The target was the two-component system chemotaxis response regulator CheY from Chitinophaga, possibly one domain of it.

Target sequence: MIKSILLIDDDADEISILNEAVEMAGSDSTCDWAEGAEKAYGVLRITKPDLILLDYNMPGADGLMCLTEIKKKKELQHIPVIMYSTCINFDMQREAMIKGAFRCIQKPASVYDLVKELKYLFAEV

Starting nanobody (VHH), numbered sequentially along the chain: QVQLQESGGGLVQAGGSLRLSCAASGRISNKLWIGWFRQAPGKEREFVATVYLKRGFTVYADFVKGRFTLSRDNAKNMVYLQMNSLKPEDTAVYYCGALRSSSRIRRPGSYDYWGQGTQVTVSS

All structures and binding outcomes were computational predictions, not laboratory measurements.

## Step 1

Tyr52Lys/Thr58Tyr, both in CDR2, appeared to favor predicted binding relative to the starting sequence. Tyr52 had hydrogen-bonded to target Asp11, whereas the positively charged Lys52 formed salt bridges with target Asp11 and Asp13, although binder Lys54 lost its bridge to Asp11. Tyr58 kept the backbone hydrogen bond to target Ala109 and added packing there, but lost the bond to Val111. Neither change was tested alone, and both entered the parent sequence.

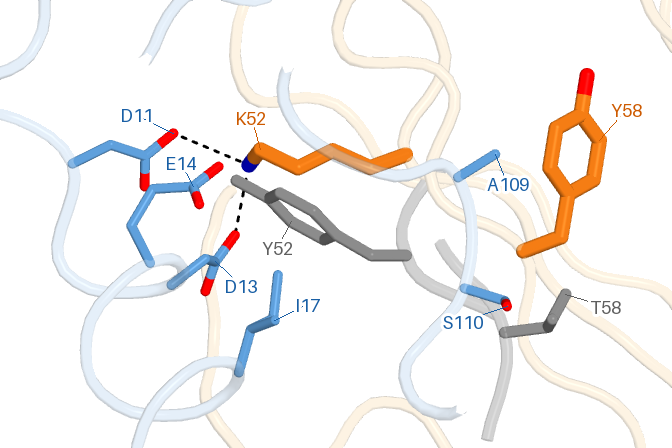
Tyr52Lys/Thr58Tyr near target Asp11, Asp13 and Ala109, with old side chains gray, new ones orange and target residues blue. Here and below, any dashes link polar atoms that lie close in one sampled model; some don't hold up in repeat predictions, and the text doesn't count them.

## Step 2

Ser102Tyr, in CDR3, was a large improvement over the parent sequence in predicted binding. The serine had only grazed target Asp13. Tyrosine packed along the target helix at Asp13, Ser16, Ile17 and Glu20, and hydrogen-bonded to Glu20 and, through the backbone, to Asp13. A broad ring with a polar tip probably suited this partly hydrophobic, partly acidic surface. The change was carried forward.

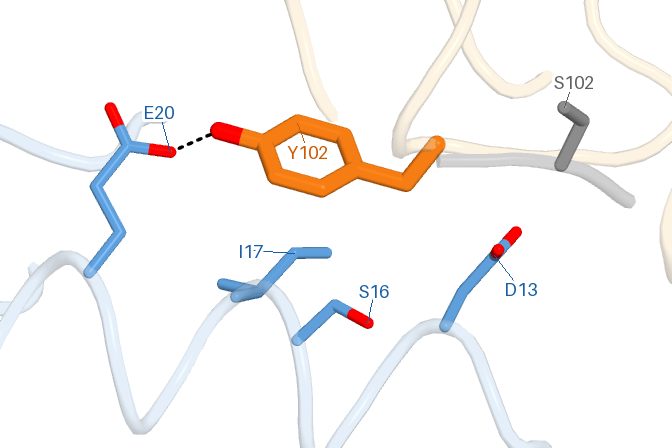
Ser102Tyr beside target Asp13, Ser16, Ile17 and Glu20, with the old binder laid onto the new pose.

## Step 3

Predicted binding held roughly level with Arg100Glu/Arg107Gly, both in CDR3. Position 100 had marginal contact with target Asp13 before and after, and binder position 107 had no persistent contact. Binder Lys31 stopped packing against target Asp11, at no evident cost. The parent sequence was retained.

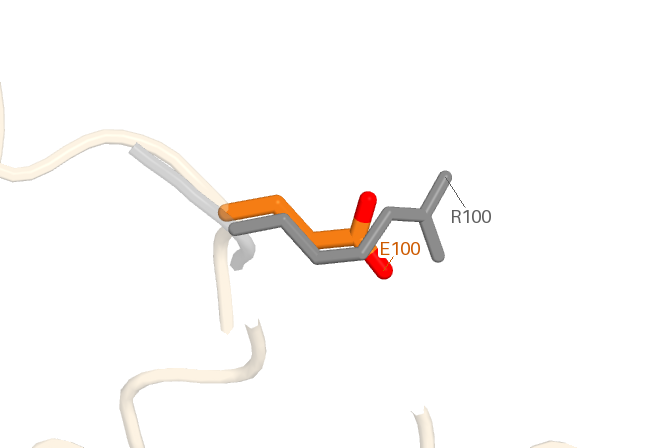
Arg100Glu, with no target residue close enough to be drawn.

## Step 4

The variant Arg55Met/Tyr58Arg, in CDR2, was predicted to be strongly destabilizing for binding and was dropped. Arg55 had formed a salt bridge with target Glu14 and a hydrogen bond to the backbone of target Pro108. Methionine preserved packing on Glu14 and Lys107 and reached Thr86, but made neither polar interaction. Arg58 kept the backbone bond to target Ala109 without the tyrosine's packing. Either loss could have contributed.

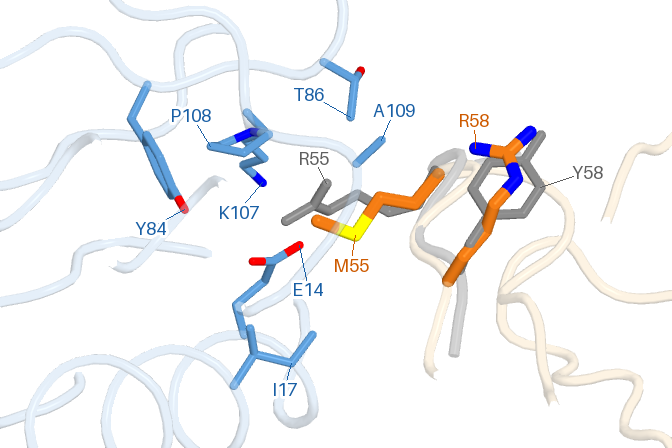
Arg55Met/Tyr58Arg near target Glu14, Thr86, Lys107, Pro108 and Ala109.

## Step 5

The computed binding outcome for Phe57Trp, in CDR2, was a large loss against the parent sequence. Phe57 had packed against target Ile17, Ala109, Ser110 and Val111. Tryptophan kept these contacts and reached Leu114, but binder Tyr102 lost its contacts with target Ile17 and Glu20. The larger ring may have disturbed the fit of CDR3 on the helix. Phe57 was kept.

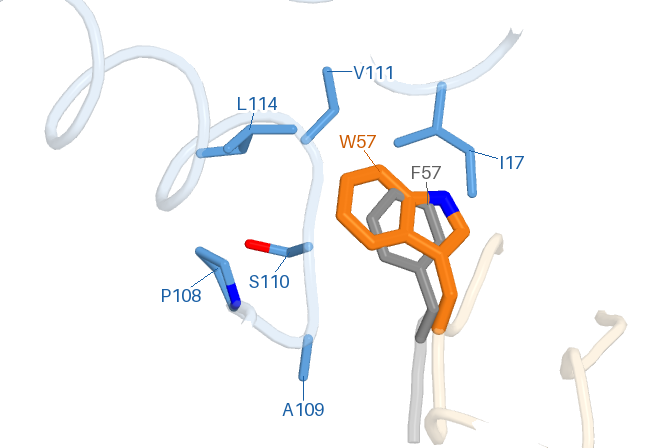
Phe57Trp among target Ile17, Ala109, Ser110, Val111 and Leu114.

## Step 6

Lys31Ile/Arg55Met appeared highly unfavorable to predicted binding and was not adopted. In the parent sequence, Lys31 of CDR1 packed against target Asp11, and Arg55 paired with target Glu14. Both changes removed positive charge beside acidic residues, but the variant could not be placed reliably on the target, so its contacts were unknown.

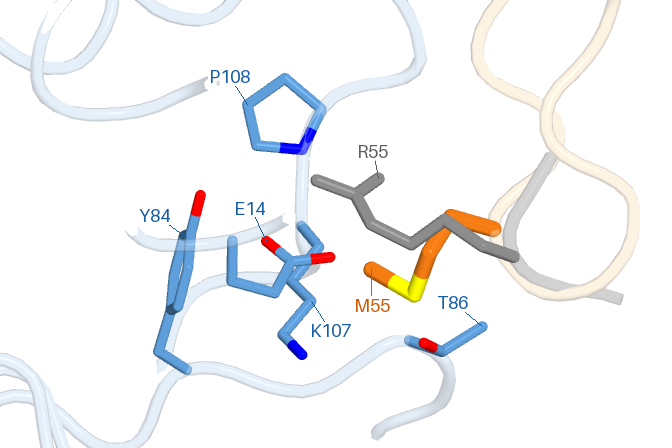
Arg55Met near target Glu14, Lys107 and Pro108, with the variant laid onto the earlier design's pose.

## Step 7

Arg55Ser was a large step backward in predicted binding and was discarded. No dependable binding geometry emerged. Serine is uncharged and presumably too short to link target Glu14 with the Pro108 backbone. This single change showed that losing Arg55 could by itself undermine the modelled complex.

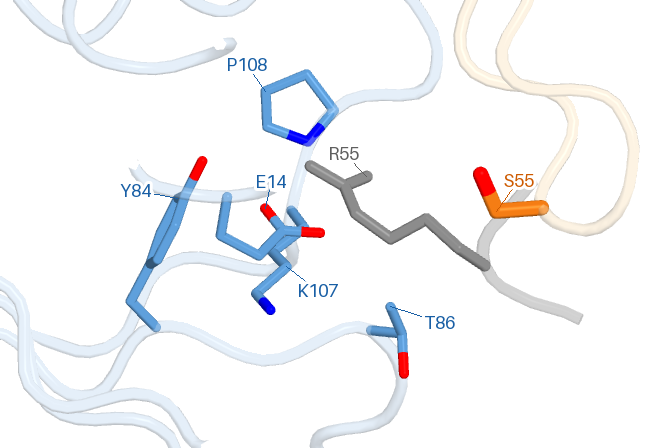
Arg55Ser near target Glu14, Thr86, Lys107 and Pro108.

## Step 8

With Lys52Ser/Gly56Pro/Tyr102Asp, predicted binding worsened sharply, and the parent sequence stood. The binder shifted on the target. Ser52 made a hydrogen bond to target Asp13 in place of the lysine's salt bridges, and Pro56 lost the glycine's faint contact with target Ala109. Asp102 packed only against target Ile15, giving up the tyrosine's contacts. Less positive and more negative charge probably suited the acidic surface poorly, though the effects could not be separated.

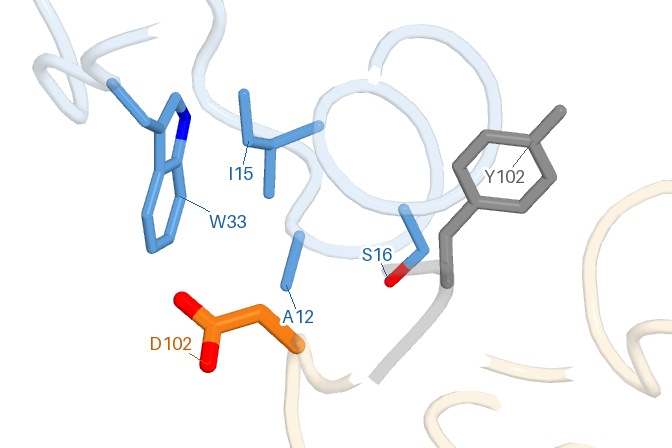
Tyr102Asp near target Ala12, Ile15 and Ser16, with the old binder laid onto the new pose.

## Step 9

The variant Gly56Tyr/Tyr58Phe/Ser103Phe was computed to weaken binding substantially and was set aside. Tyr56 only brushed target Pro108 and Ala109. Phe58 kept the backbone bond to Ala109 but lost the packing, and Phe103 in CDR3 lost the serine's slight contact with target Ser16. These modest differences did not clearly explain so large a decline.

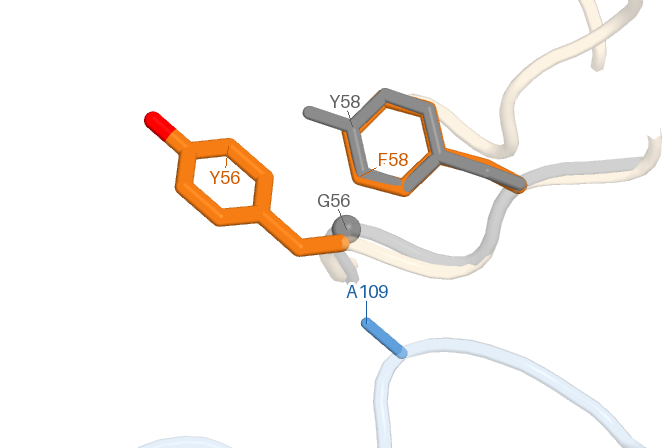
Tyr58Phe and Gly56Tyr beside target Ala109.

## Step 10

For Arg55Leu, the predicted binding outcome was a large loss relative to the parent sequence. Leucine still packed against target Glu14, but lost the salt bridge, the bond to the Pro108 backbone and the packing on Lys107. A new salt bridge between binder Lys54 and target Asp10 did not compensate. Hydrophobic bulk apparently could not replace arginine's reach and charged tip, and Arg55 was kept.

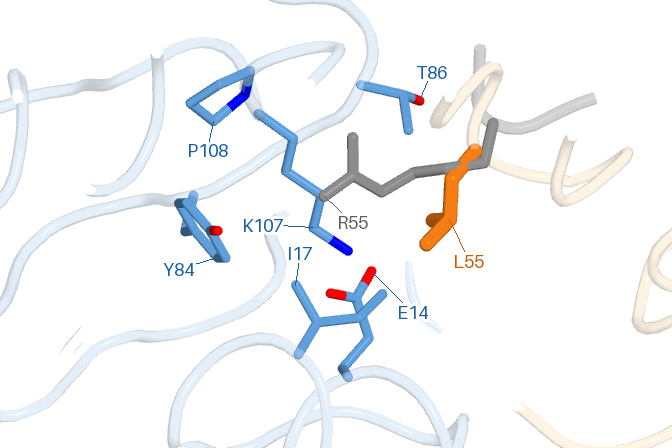
Arg55Leu near target Glu14, Lys107 and Pro108.

## Step 11

Arg100Glu/Ser103Glu/Arg106Lys, all in CDR3, appeared favorable to predicted binding. Ser103 had scarcely reached target Ser16, whereas the longer glutamate packed against it and formed a hydrogen bond. Position 100 remained marginal, position 106 had no stable contact before or after, and binder Lys31 lost its packing on target Asp11. Glu103 offered the most plausible explanation but was not tested alone. All three changes joined the parent sequence.

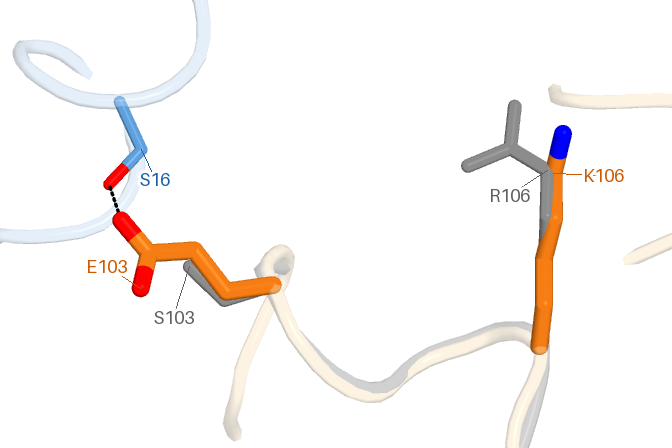
Ser103Glu and Arg106Lys, shown with target Ser16.

## Step 12

In predicted binding, Phe57Val fell far behind the new parent sequence and was rejected. Valine packed only against target Ala109, losing Ile17, Ser110 and Val111, and binder Arg55 stopped packing on target Glu14. Together with the tryptophan result, this suggested that the site required a close fit in size as well as hydrophobicity.

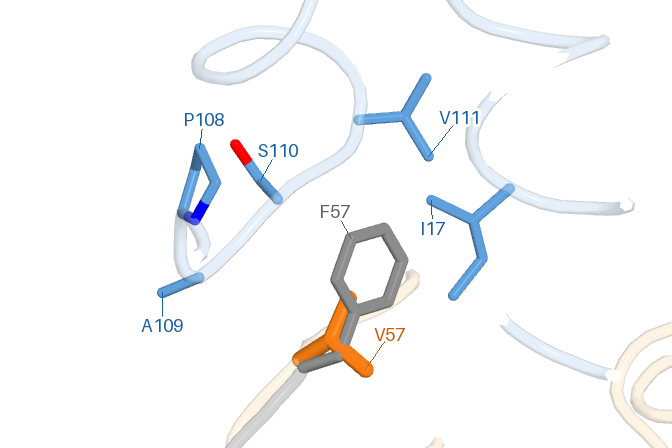
Phe57Val near target Ile17, Ala109, Ser110 and Val111.

## Step 13

Modelled binding deteriorated greatly with Gly56Ile/Glu100Leu/Tyr102Leu, which was not carried forward. No reliable complex was obtained. Gly56 and Glu100 had been peripheral, while Tyr102 had covered the target helix. Leucine lacks the ring and cannot hydrogen-bond to target Glu20, a possible cause that was not isolated.

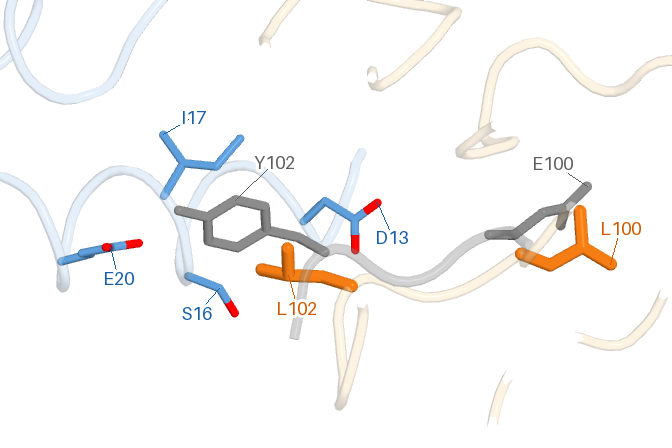
Tyr102Leu and Glu100Leu, shown with target Asp13, Ser16, Ile17 and Glu20.

## Step 14

The variant Arg55Val/Tyr58Leu/Tyr102Phe was predicted to destabilize binding severely and was dropped. Its placement was too uncertain to assign contacts. It removed the charge facing target Glu14, the ring against Ala109 and the hydroxyl available to Glu20. Because losing Arg55 alone had been so costly, the result said little about phenylalanine at position 102.

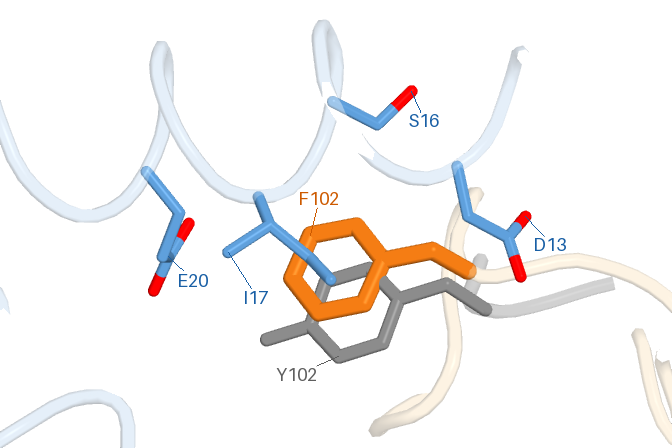
Tyr102Phe beside target Asp13, Ser16, Ile17 and Glu20.

## Step 15

The computed binding outcome for Arg55Asp/Phe57Leu was a large loss, leaving the parent sequence unchanged. The variant had no well-defined position on the target. Aspartate would be expected to repel target Glu14, and leucine might cover less of Ile17 and Val111 than phenylalanine, but both explanations remained inferences.

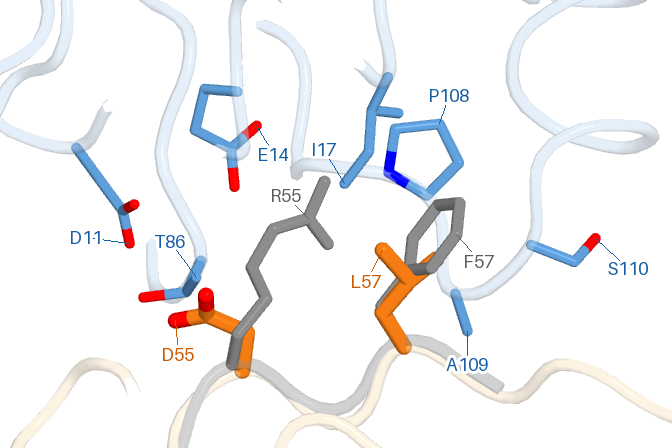
Phe57Leu and Arg55Asp near target Glu14, Ile17 and Ala109, with the variant laid onto the earlier design's pose.

## Step 16

Gly56Ser/Ser101Gly/Tyr102Ile appeared strongly unfavorable to predicted binding and was not retained. Positions 56 and 101 stayed in marginal contact with target Ala109 and Asp13, respectively. Ile102 kept the contacts with target Asp13 and Ile17 but lost Ser16 and Glu20, and binder Glu103 also parted from Ser16. Reduced coverage of the helix was the likeliest cause, although no change was isolated.

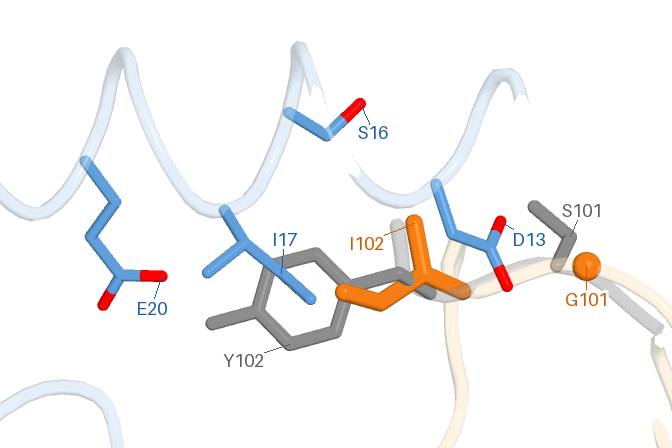
Tyr102Ile and Ser101Gly, shown with target Asp13, Ser16, Ile17 and Glu20.

## Final design and target preferences

The best design came from step 11 and carried Tyr52Lys/Thr58Tyr/Arg100Glu/Ser102Tyr/Ser103Glu/Arg106Lys. Its interface was modelled with confidence, and its predicted binding was far better than that of the starting nanobody.

Final sequence: QVQLQESGGGLVQAGGSLRLSCAASGRISNKLWIGWFRQAPGKEREFVATVKLKRGFYVYADFVKGRFTLSRDNAKNMVYLQMNSLKPEDTAVYYCGALESYERIKRPGSYDYWGQGTQVTVSS

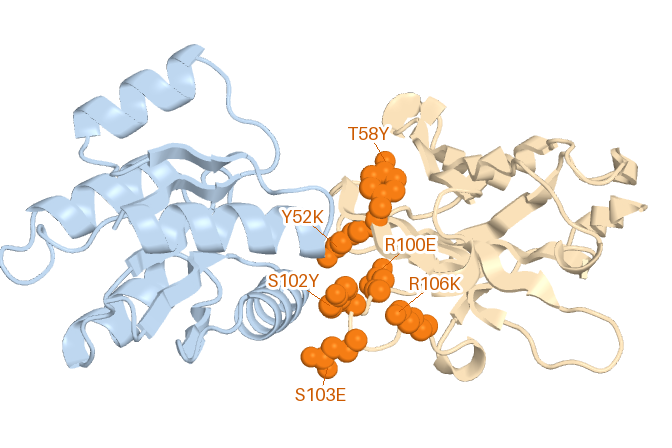
The final complex, with the target pale blue, the binder pale orange and side chains that differ from the start as orange spheres.

The predictions favored positive charge in CDR2 facing the target's acidic residues: Lys52 against Asp11 and Asp13, and Arg55 spanning Glu14 and the Pro108 backbone. They favored phenylalanine at binder position 57, between target Ile17 and the Ala109 to Val111 segment, and tyrosine at 102, along the helix from Asp13 to Glu20. Binder Trp33 also packed against and hydrogen-bonded to target Asp13, but was never varied. Tyr58 on target Ala109 and Glu103 on target Ser16 were, like Lys52, supported only in combination with other changes.

The predictions argued against replacing Arg55 with short or hydrophobic residues, enlarging or shrinking Phe57, and giving up Tyr102. Every variant that replaced Gly56 also fared poorly, though always alongside other changes. Binder positions 100, 106 and 107 contributed little contact in the later designs and appeared more tolerant.